# Minibinder design against a Pseudomonas NTF2 family protein

The target was a nuclear transport factor 2 family protein from Pseudomonas. Its site combined a helix, a neighbouring loop and several strands, offering a largely nonpolar surface to a 64-residue minibinder.

Target sequence: MTLKEQIQAVEDALAAAMSKKNSAEIASLYAVDARLMPHGVPTLSGRTAIQGFFDQAFNMGIVGGKFTALEVEGTDDEASEIGSFELFVETSPGIRGTAEKGRYFVMWKRVEGQWLLFRDIINSDENSN

Starting binder: QPPRLSFISRIYIFYYLSLLLAYLDNDDDDDDDDDDEEEAEALEEAREFLRENRQPIIEALAAQ

Modelled complex:
């Protein structure tokens, strides 16, 4: 598998965990000392804060996400990714709408053979597009 | 023209509001040292963010 395919596989695992609303599984895809930097708010540091953030996302109606690696560069043990995301809410029973979309940049590190999100910065689109 | 809060910003806000409320309800009975300096720093940063952004937060709550 190419590096980009390896990174996309982890992004797909993240999306799958979101579909299951499994915030512990989501947090395990981040490094222990990861930082999640959502648009417009302070940084969430570490797996506990990241898990709590996703728990709250599900409590507020998030039902899934899609994360697409657009560019990936790196070595055997460190990578950078430019990607795009969309987060989904259920607006009515069985009907999904977009809660938020945008782009992101992720620094990855490989720990014991597993690619983990290390620094995850999110740039959300404004609704004016 | 008030600033607009994204869905992601609201997730952050409600997460930390819930933590601050739980802190006020639970923790005066146990005087452990709170070796969670990182959590305390995150709570203080969240408190300051909420205070500085109170108008957009009020508007986001009113939109529900």
């Amino acid at each position: 598998m190419t590096l980009k395919e390896q990174i996309q596989a982890v992004e797909d695992a993240l999306a799958a965990a979101m579909s299951k609303k499994n915030s512990a599984e989501i947090a395990s895809l981040y490094a222990v000392d990861a930082r999640l930097m959502p648009h417009g708010v302070p940084t969430l540091s570490g797996r506990t804060a990241i898990q709590g953030f996703f728990d709250q996302a599900f409590n507020m109606g998030i039902v899934g996400g899609k994360f697409t690696a657009l560019e990936v560069e790196g070595t055997d043990d460190e990578a950078s990714e430019i990607g795009s995301f969309e987060l989904f809410v259920e607006t009515s029973p069985g009907i999904r709408g977009t809660a938020e979309k945008g782009r992101y940049f992720v620094m990855w590190k490989r720990v014991e053979g597993q690619w983990l999100l290390f620094r995850d910065i999110i740039n959300s689109d404004e609704n004016s597009n | 023209q008030p600033p607009r809060l994204s869905f992601i910003s609201r997730i952050y806000i409600f997460y930390y509001l819930s933590l601050l409320l739980a802190y006020l309800d639970n923790d005066d009975d146990d005087d452990d040292d709170d070796d969670d300096e990182e959590e305390a720093e995150a709570l203080e940063e969240a408190r300051e963010f909420l205070r500085e952004n109170r108008q957009p937060i009020i508007e986001a709550l009113a939109a529900q």

Nothing here rests on a binding measurement, as every structure and outcome was predicted. Each variant was made from, and compared with, the baseline, meaning the best design up to that point.

At the start, the binder's first helix supplied most of the contacts. Its I8 sat among target P38, F53, F85, L87 and E100, with F7 alongside. Binder I11, F14 and Y15 lay along the target helix, while S9 and Y12 met the loop. From the second helix, E45 and F49 reached the same loop.

## The first helix and the pocket by target F53

The first variant combined I8->R with F14->M and brought a large predicted loss. The binder could no longer be placed reliably, so no new contacts could be read. I8 had occupied a mostly hydrophobic pocket, where burying an arginine would probably be costly, though the change at F14, beside target Q56 and M60, may have contributed.

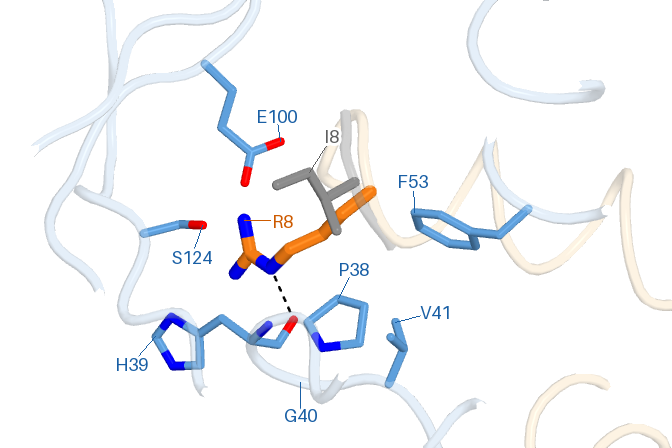
Binder change I8->R near target P38, F53 and E100, with the old side chain gray, the new one orange and target residues blue. Only one of the repeated predictions is pictured each time, with dashes for its possible hydrogen bonds; some don't hold up in repeat predictions, and the text doesn't count them.

With I8->F, F14->L and F49->W, the binder was predicted to bind more tightly. F8 kept target P38, F53, F85 and L87 and added H39 and I122, suggesting that the ring filled the pocket better. L14 still met Q56 and M60, while W49 had no consistent partner in this model. The gain came despite lost hydrogen bonds to target E100 and H39, and all three changes entered the baseline.

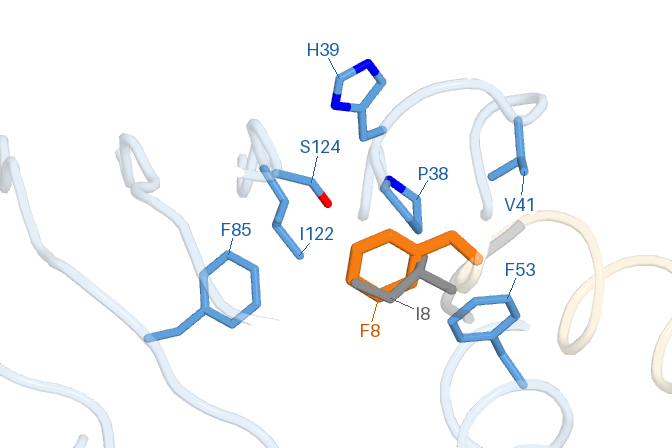
Binder change I8->F among target P38, H39, F53, F85 and I122.

The combination of F7->P, S9->Q and Y15->L was inferior by the score. F7 had covered target M60, I62, L87, A99 and E100, but proline retained only E100. L15 stayed against target G52, F53 and Q56 while giving up L44 and A49. Q9 settled against target V41, which may have been too little to offset the lost surface.

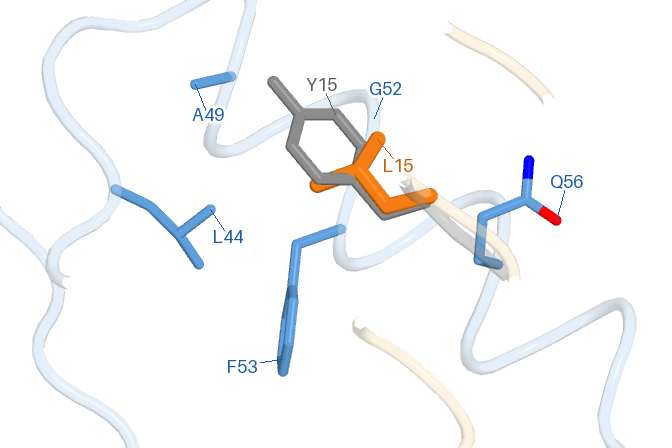
Binder change Y15->L beside target L44, A49, G52, F53 and Q56.

Y12->S, L14->F and L61->M together were predicted to bind far more weakly, and the binder's position became uncertain. Y12 had rested on target V41, P42, L44 and F53, a patch that serine is too small to cover. That seemed the likeliest cause, since the starting design had accommodated F14 and binder L61 only grazed target M60.

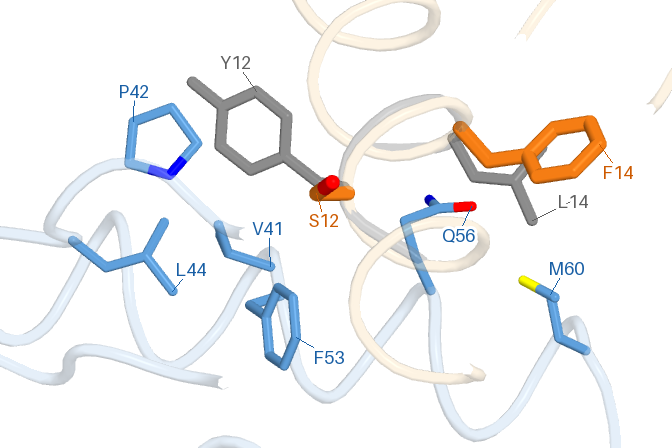
Binder changes Y12->S and L14->F near target V41, P42, L44, Q56 and M60.

Pairing F7->L with F8->Q gave a predicted loss and no trustworthy model of the complex. Both rings had lain on mostly nonpolar target surface, F7 by I62 and A99 and F8 within the pocket. Glutamine put a polar amide there, plausibly without partners to repay its removal from water.

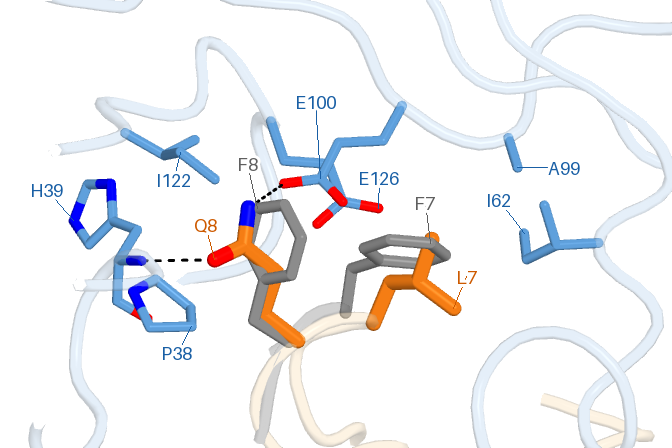
Binder changes F8->Q and F7->L near target P38, H39, I62, A99 and I122.

A variant carrying F8->L, S9->Q and R10->L was also predicted to bind more weakly, with its placement unresolved. Leucine preserved the hydrophobic character of position 8, but may have lacked the ring's reach toward target H39 and I122. Replacing R10, which had leaned on target M60, was another possible cause.

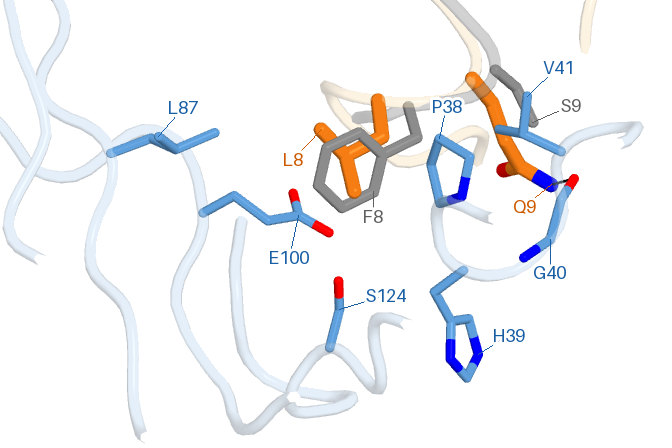
Binder changes F8->L and S9->Q near target P38, H39, G40, V41 and L87.

## The face along the target helix and loop

F7->K, S9->L and Y15->W made the design far inferior by the score. No dependable arrangement emerged. Lysine brought charge to the largely nonpolar patch under F7, and tryptophan may have been too bulky where Y15 lay close against target A49 and G52. S9 had only brushed the target loop.

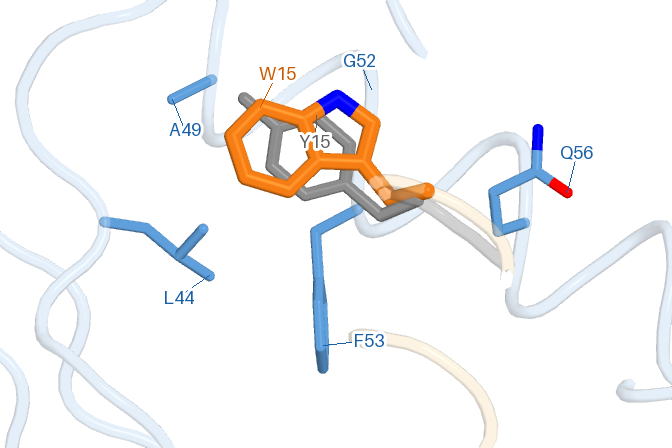
Binder change Y15->W beside target L44, A49, G52, F53 and Q56.

Combining F7->P, Y15->Q and D29->G produced a large predicted loss, again without a credible docking. Binder D29 lay in a loop with no regular target partner. The other changes removed aromatic cover from both the target's I62 patch and its helix, perhaps more than the interface could spare.

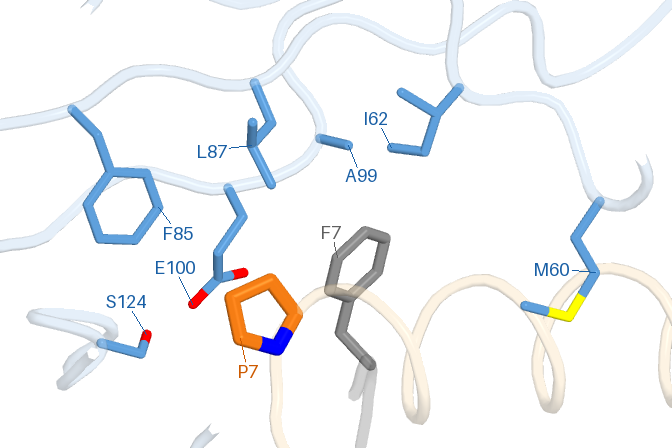
Binder change F7->P near target M60, I62, L87, A99 and E100.

F7->P and S9->Q returned alongside S18->P, and the result was a predicted gain. P7 again touched only target E100, but Q9 now hydrogen-bonded to the backbone of target G40 as well as meeting V41. Binder F8 gained target E100, Y16 gained L44 and E45 gained P42, while Y15 let go of L44 and F53, and Y12 of F53.

P18 itself made no lasting contact. Proline disrupts helical hydrogen bonding, so it may have altered how the helix sat. The earlier variant with P7 and Q9 had differed at both 15 and 18, leaving the credit unassigned. All three changes were carried forward.

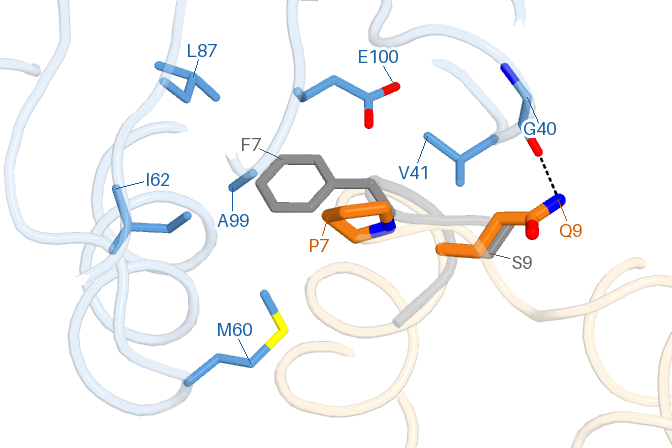
Binder changes F7->P and S9->Q near target G40, V41, M60, I62 and E100.

With P7->I, Q9->R and Y15->H, the design was predicted to bind much more weakly. Its position on the target was too uncertain to interpret. The changes replaced the glutamine bonded to target G40, put a smaller, more polar ring against the target helix, and removed a proline that may have helped start the binder's helix.

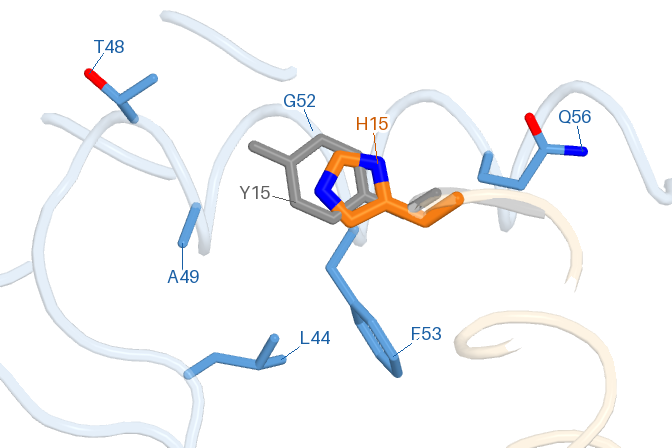
Binder change Y15->H beside target L44, A49, G52, F53 and Q56.

## The second helix

R51->L with A60->F was superior by the score. Neither binder position had a persistent target contact before or after, so the contacts did not explain the result. Added hydrophobic bulk might have helped the binder's own fold. Both changes joined the baseline.

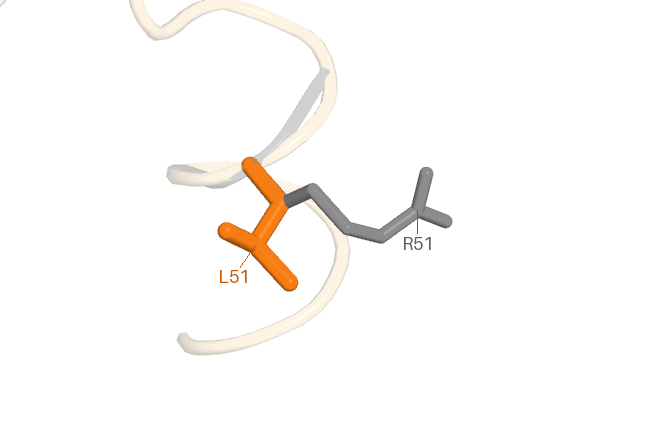
Binder change R51->L, with no target residue near enough to be drawn.

## The pocket and its rim

S6->D, F8->H and R10->L led to a large predicted loss and left the binding geometry undetermined. Histidine retained a ring at position 8 but introduced polar nitrogens among target F53, F85 and L87, probably a poor match. The variant also put an acid where S6 had skimmed target H39 and replaced the arginine beside target M60.

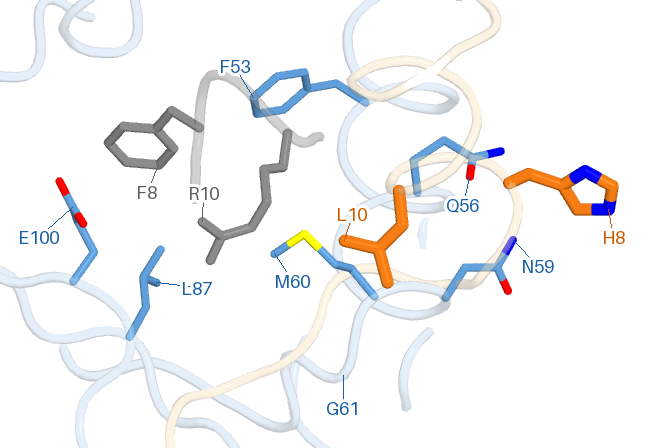
Binder changes F8->H and R10->L, laid onto the earlier design's pose, near target F53, M60, L87 and E100.

The variant with Y12->I, L14->E and E45->D was far inferior by the score. I12 kept target V41 and L44 but exchanged P42 for F53, and the shorter D45 scarcely reached P42. E14 kept target Q56 and lost M60, while binder Y15 lost Q56. Thinner cover of both P42 and M60 could account for the decline.

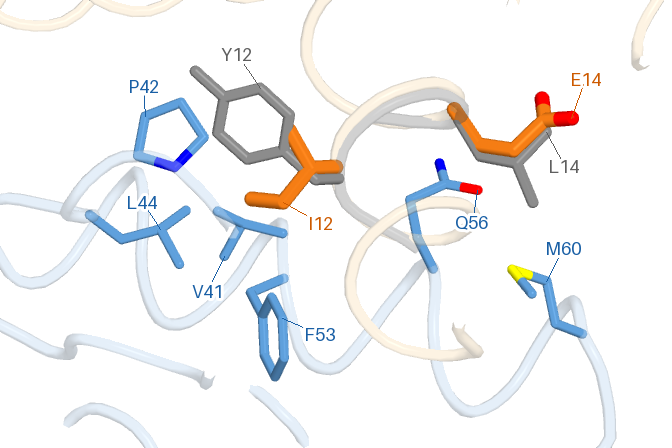
Binder changes Y12->I and L14->E near target V41, P42, L44, Q56 and M60.

F8->Y, I11->L and L14->D were predicted to weaken binding greatly. Y8 made a hydrogen bond to target S124 but lost H39, F85, L87 and E100, suggesting that the hydroxyl shifted the ring in the pocket. L11 preserved isoleucine's contacts. D14, like glutamate before it, lost target M60, and binder Y15 again lost Q56. An acid appeared ill suited to the methionine's nonpolar surface.

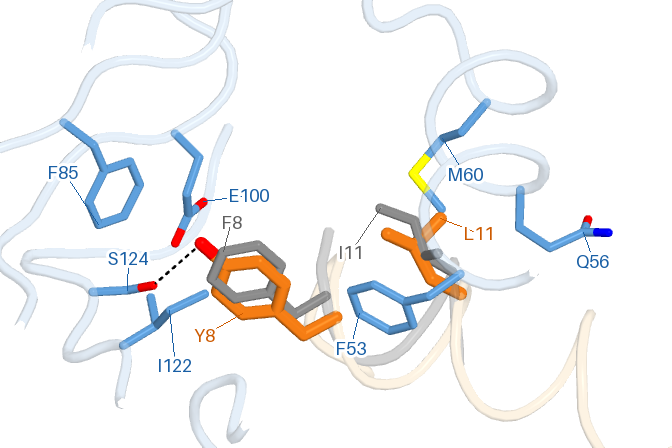
Binder changes F8->Y and I11->L near target F53, Q56, M60, F85 and S124.

## Contacts around target G52 and Q56

Y15->L, D25->A and A40->R left predicted binding about unchanged. Tyrosine had met target A49, G52 and Q56, whereas leucine met G52 and F53, apparently a fair exchange. Binder positions 25 and 40 had no sustained target contact in either form. The baseline was retained.

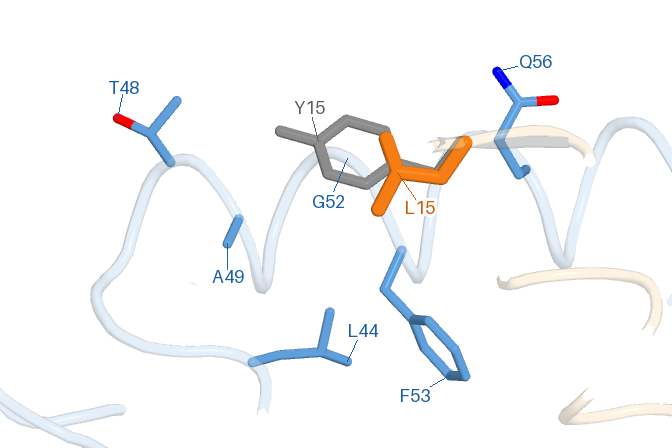
Binder change Y15->L beside target A49, G52, F53 and Q56.

Combining R10->I with Y15->L and A40->R was likewise about level by the score, and was not adopted. L15 repeated its shift toward target F53, and I10 touched target M60 as arginine had. Position 10 therefore seemed not to need a charge, and leucine at 15 looked tolerable in this background.

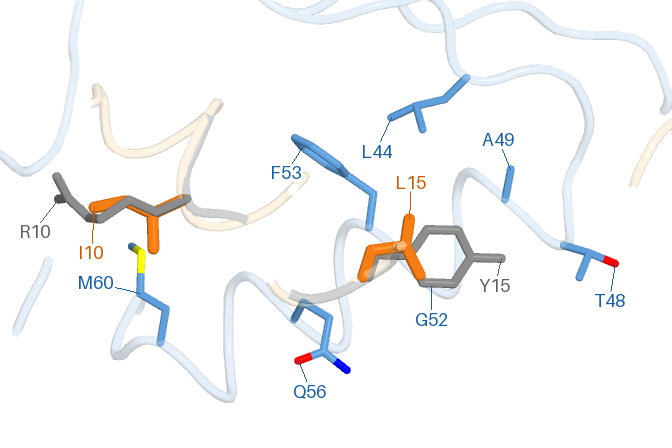
Binder changes Y15->L and R10->I near target G52, F53, Q56 and M60.

For I11->F with Y15->I, the predicted loss was large and no reliable complex was obtained. I11 had nestled among target F53, Q56, A57 and M60, where a phenyl ring may not have fitted. Isoleucine at 15, branched close to the backbone, may also have lain less easily against target G52 than tyrosine or leucine.

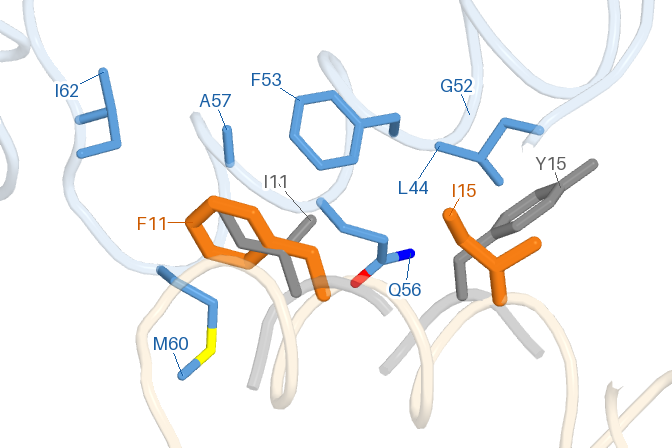
Binder changes I11->F and Y15->I near target G52, F53, Q56, A57 and M60.

## The pocket floor and target S124

F8->P, R10->N and E45->Q were predicted to bind far more weakly, with no well-defined placement. Proline could hardly fill the space that F8 had occupied, and it may have distorted the helix. The other changes altered lighter contacts with target M60 and P42.

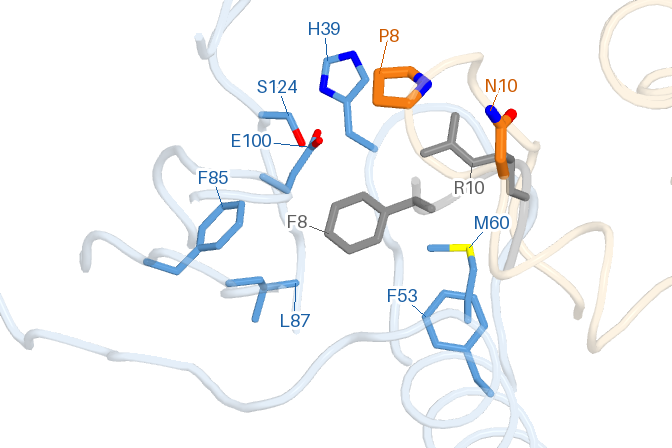
Binder changes F8->P and R10->N, laid onto the earlier design's pose, near target F53, M60, F85 and L87.

F8->W, Q9->M and Y15->K gave a design far inferior by the score. W8 kept all of phenylalanine's partners and added a hydrogen bond to target S124. K15 added target F53, and binder W49 bonded to the backbone of target G40, while M9 lost glutamine's bond there. These contacts did not readily explain so large a loss, although crowding in the pocket or a partly buried lysine charge might have.

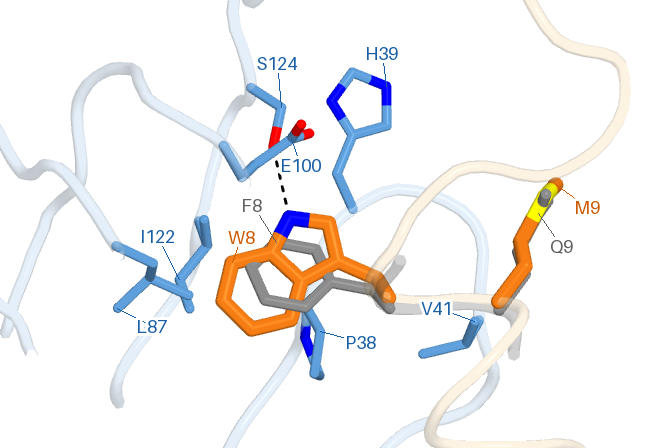
Binder changes F8->W and Q9->M near target P38, H39, V41, I122 and S124.

## What the target wants from a binder

The best design was the baseline established by R51->L and A60->F, which also carried F7->P, I8->F, S9->Q, F14->L, S18->P and F49->W. It was predicted to bind far more tightly than the start, with a confidently modelled interface in which W49 lay against target V41 and P42.

Final binder: QPPRLSPFQRIYILYYLPLLLAYLDNDDDDDDDDDDEEEAEALEEAREWLLENRQPIIEFLAAQ

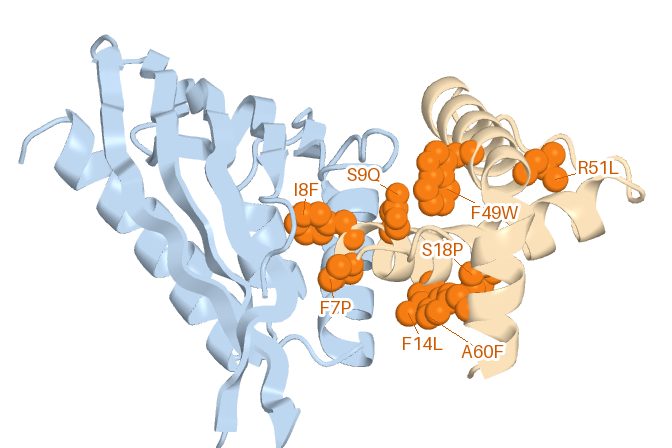
The whole final complex, with the target pale blue, the binder pale orange and side chains that differ from the start as orange spheres.

Because changes always came in groups, preferences at single positions remained inferences. The predictions favored phenylalanine at binder position 8, in the pocket formed by target P38, H39, F53, F85, L87 and I122. Every variant replacing it lost ground, even when tyrosine or tryptophan gained a hydrogen bond to target S124.

Along the target helix, they favored an aliphatic side chain such as isoleucine at 11, leucine at 14 against target M60, and tyrosine or leucine at 15 over target G52. On the loop, they favored glutamine at 9 for the target G40 backbone and tyrosine at 12 across target V41, P42 and L44, supported by binder Y16, E45 and W49. Position 10 accepted arginine or isoleucine, and position 7 could do without its ring in the design with Q9 and P18.

The predictions argued against polar, charged or proline residues at 8, a small side chain at 12, acids at 14, and extra bulk at 11 or 15.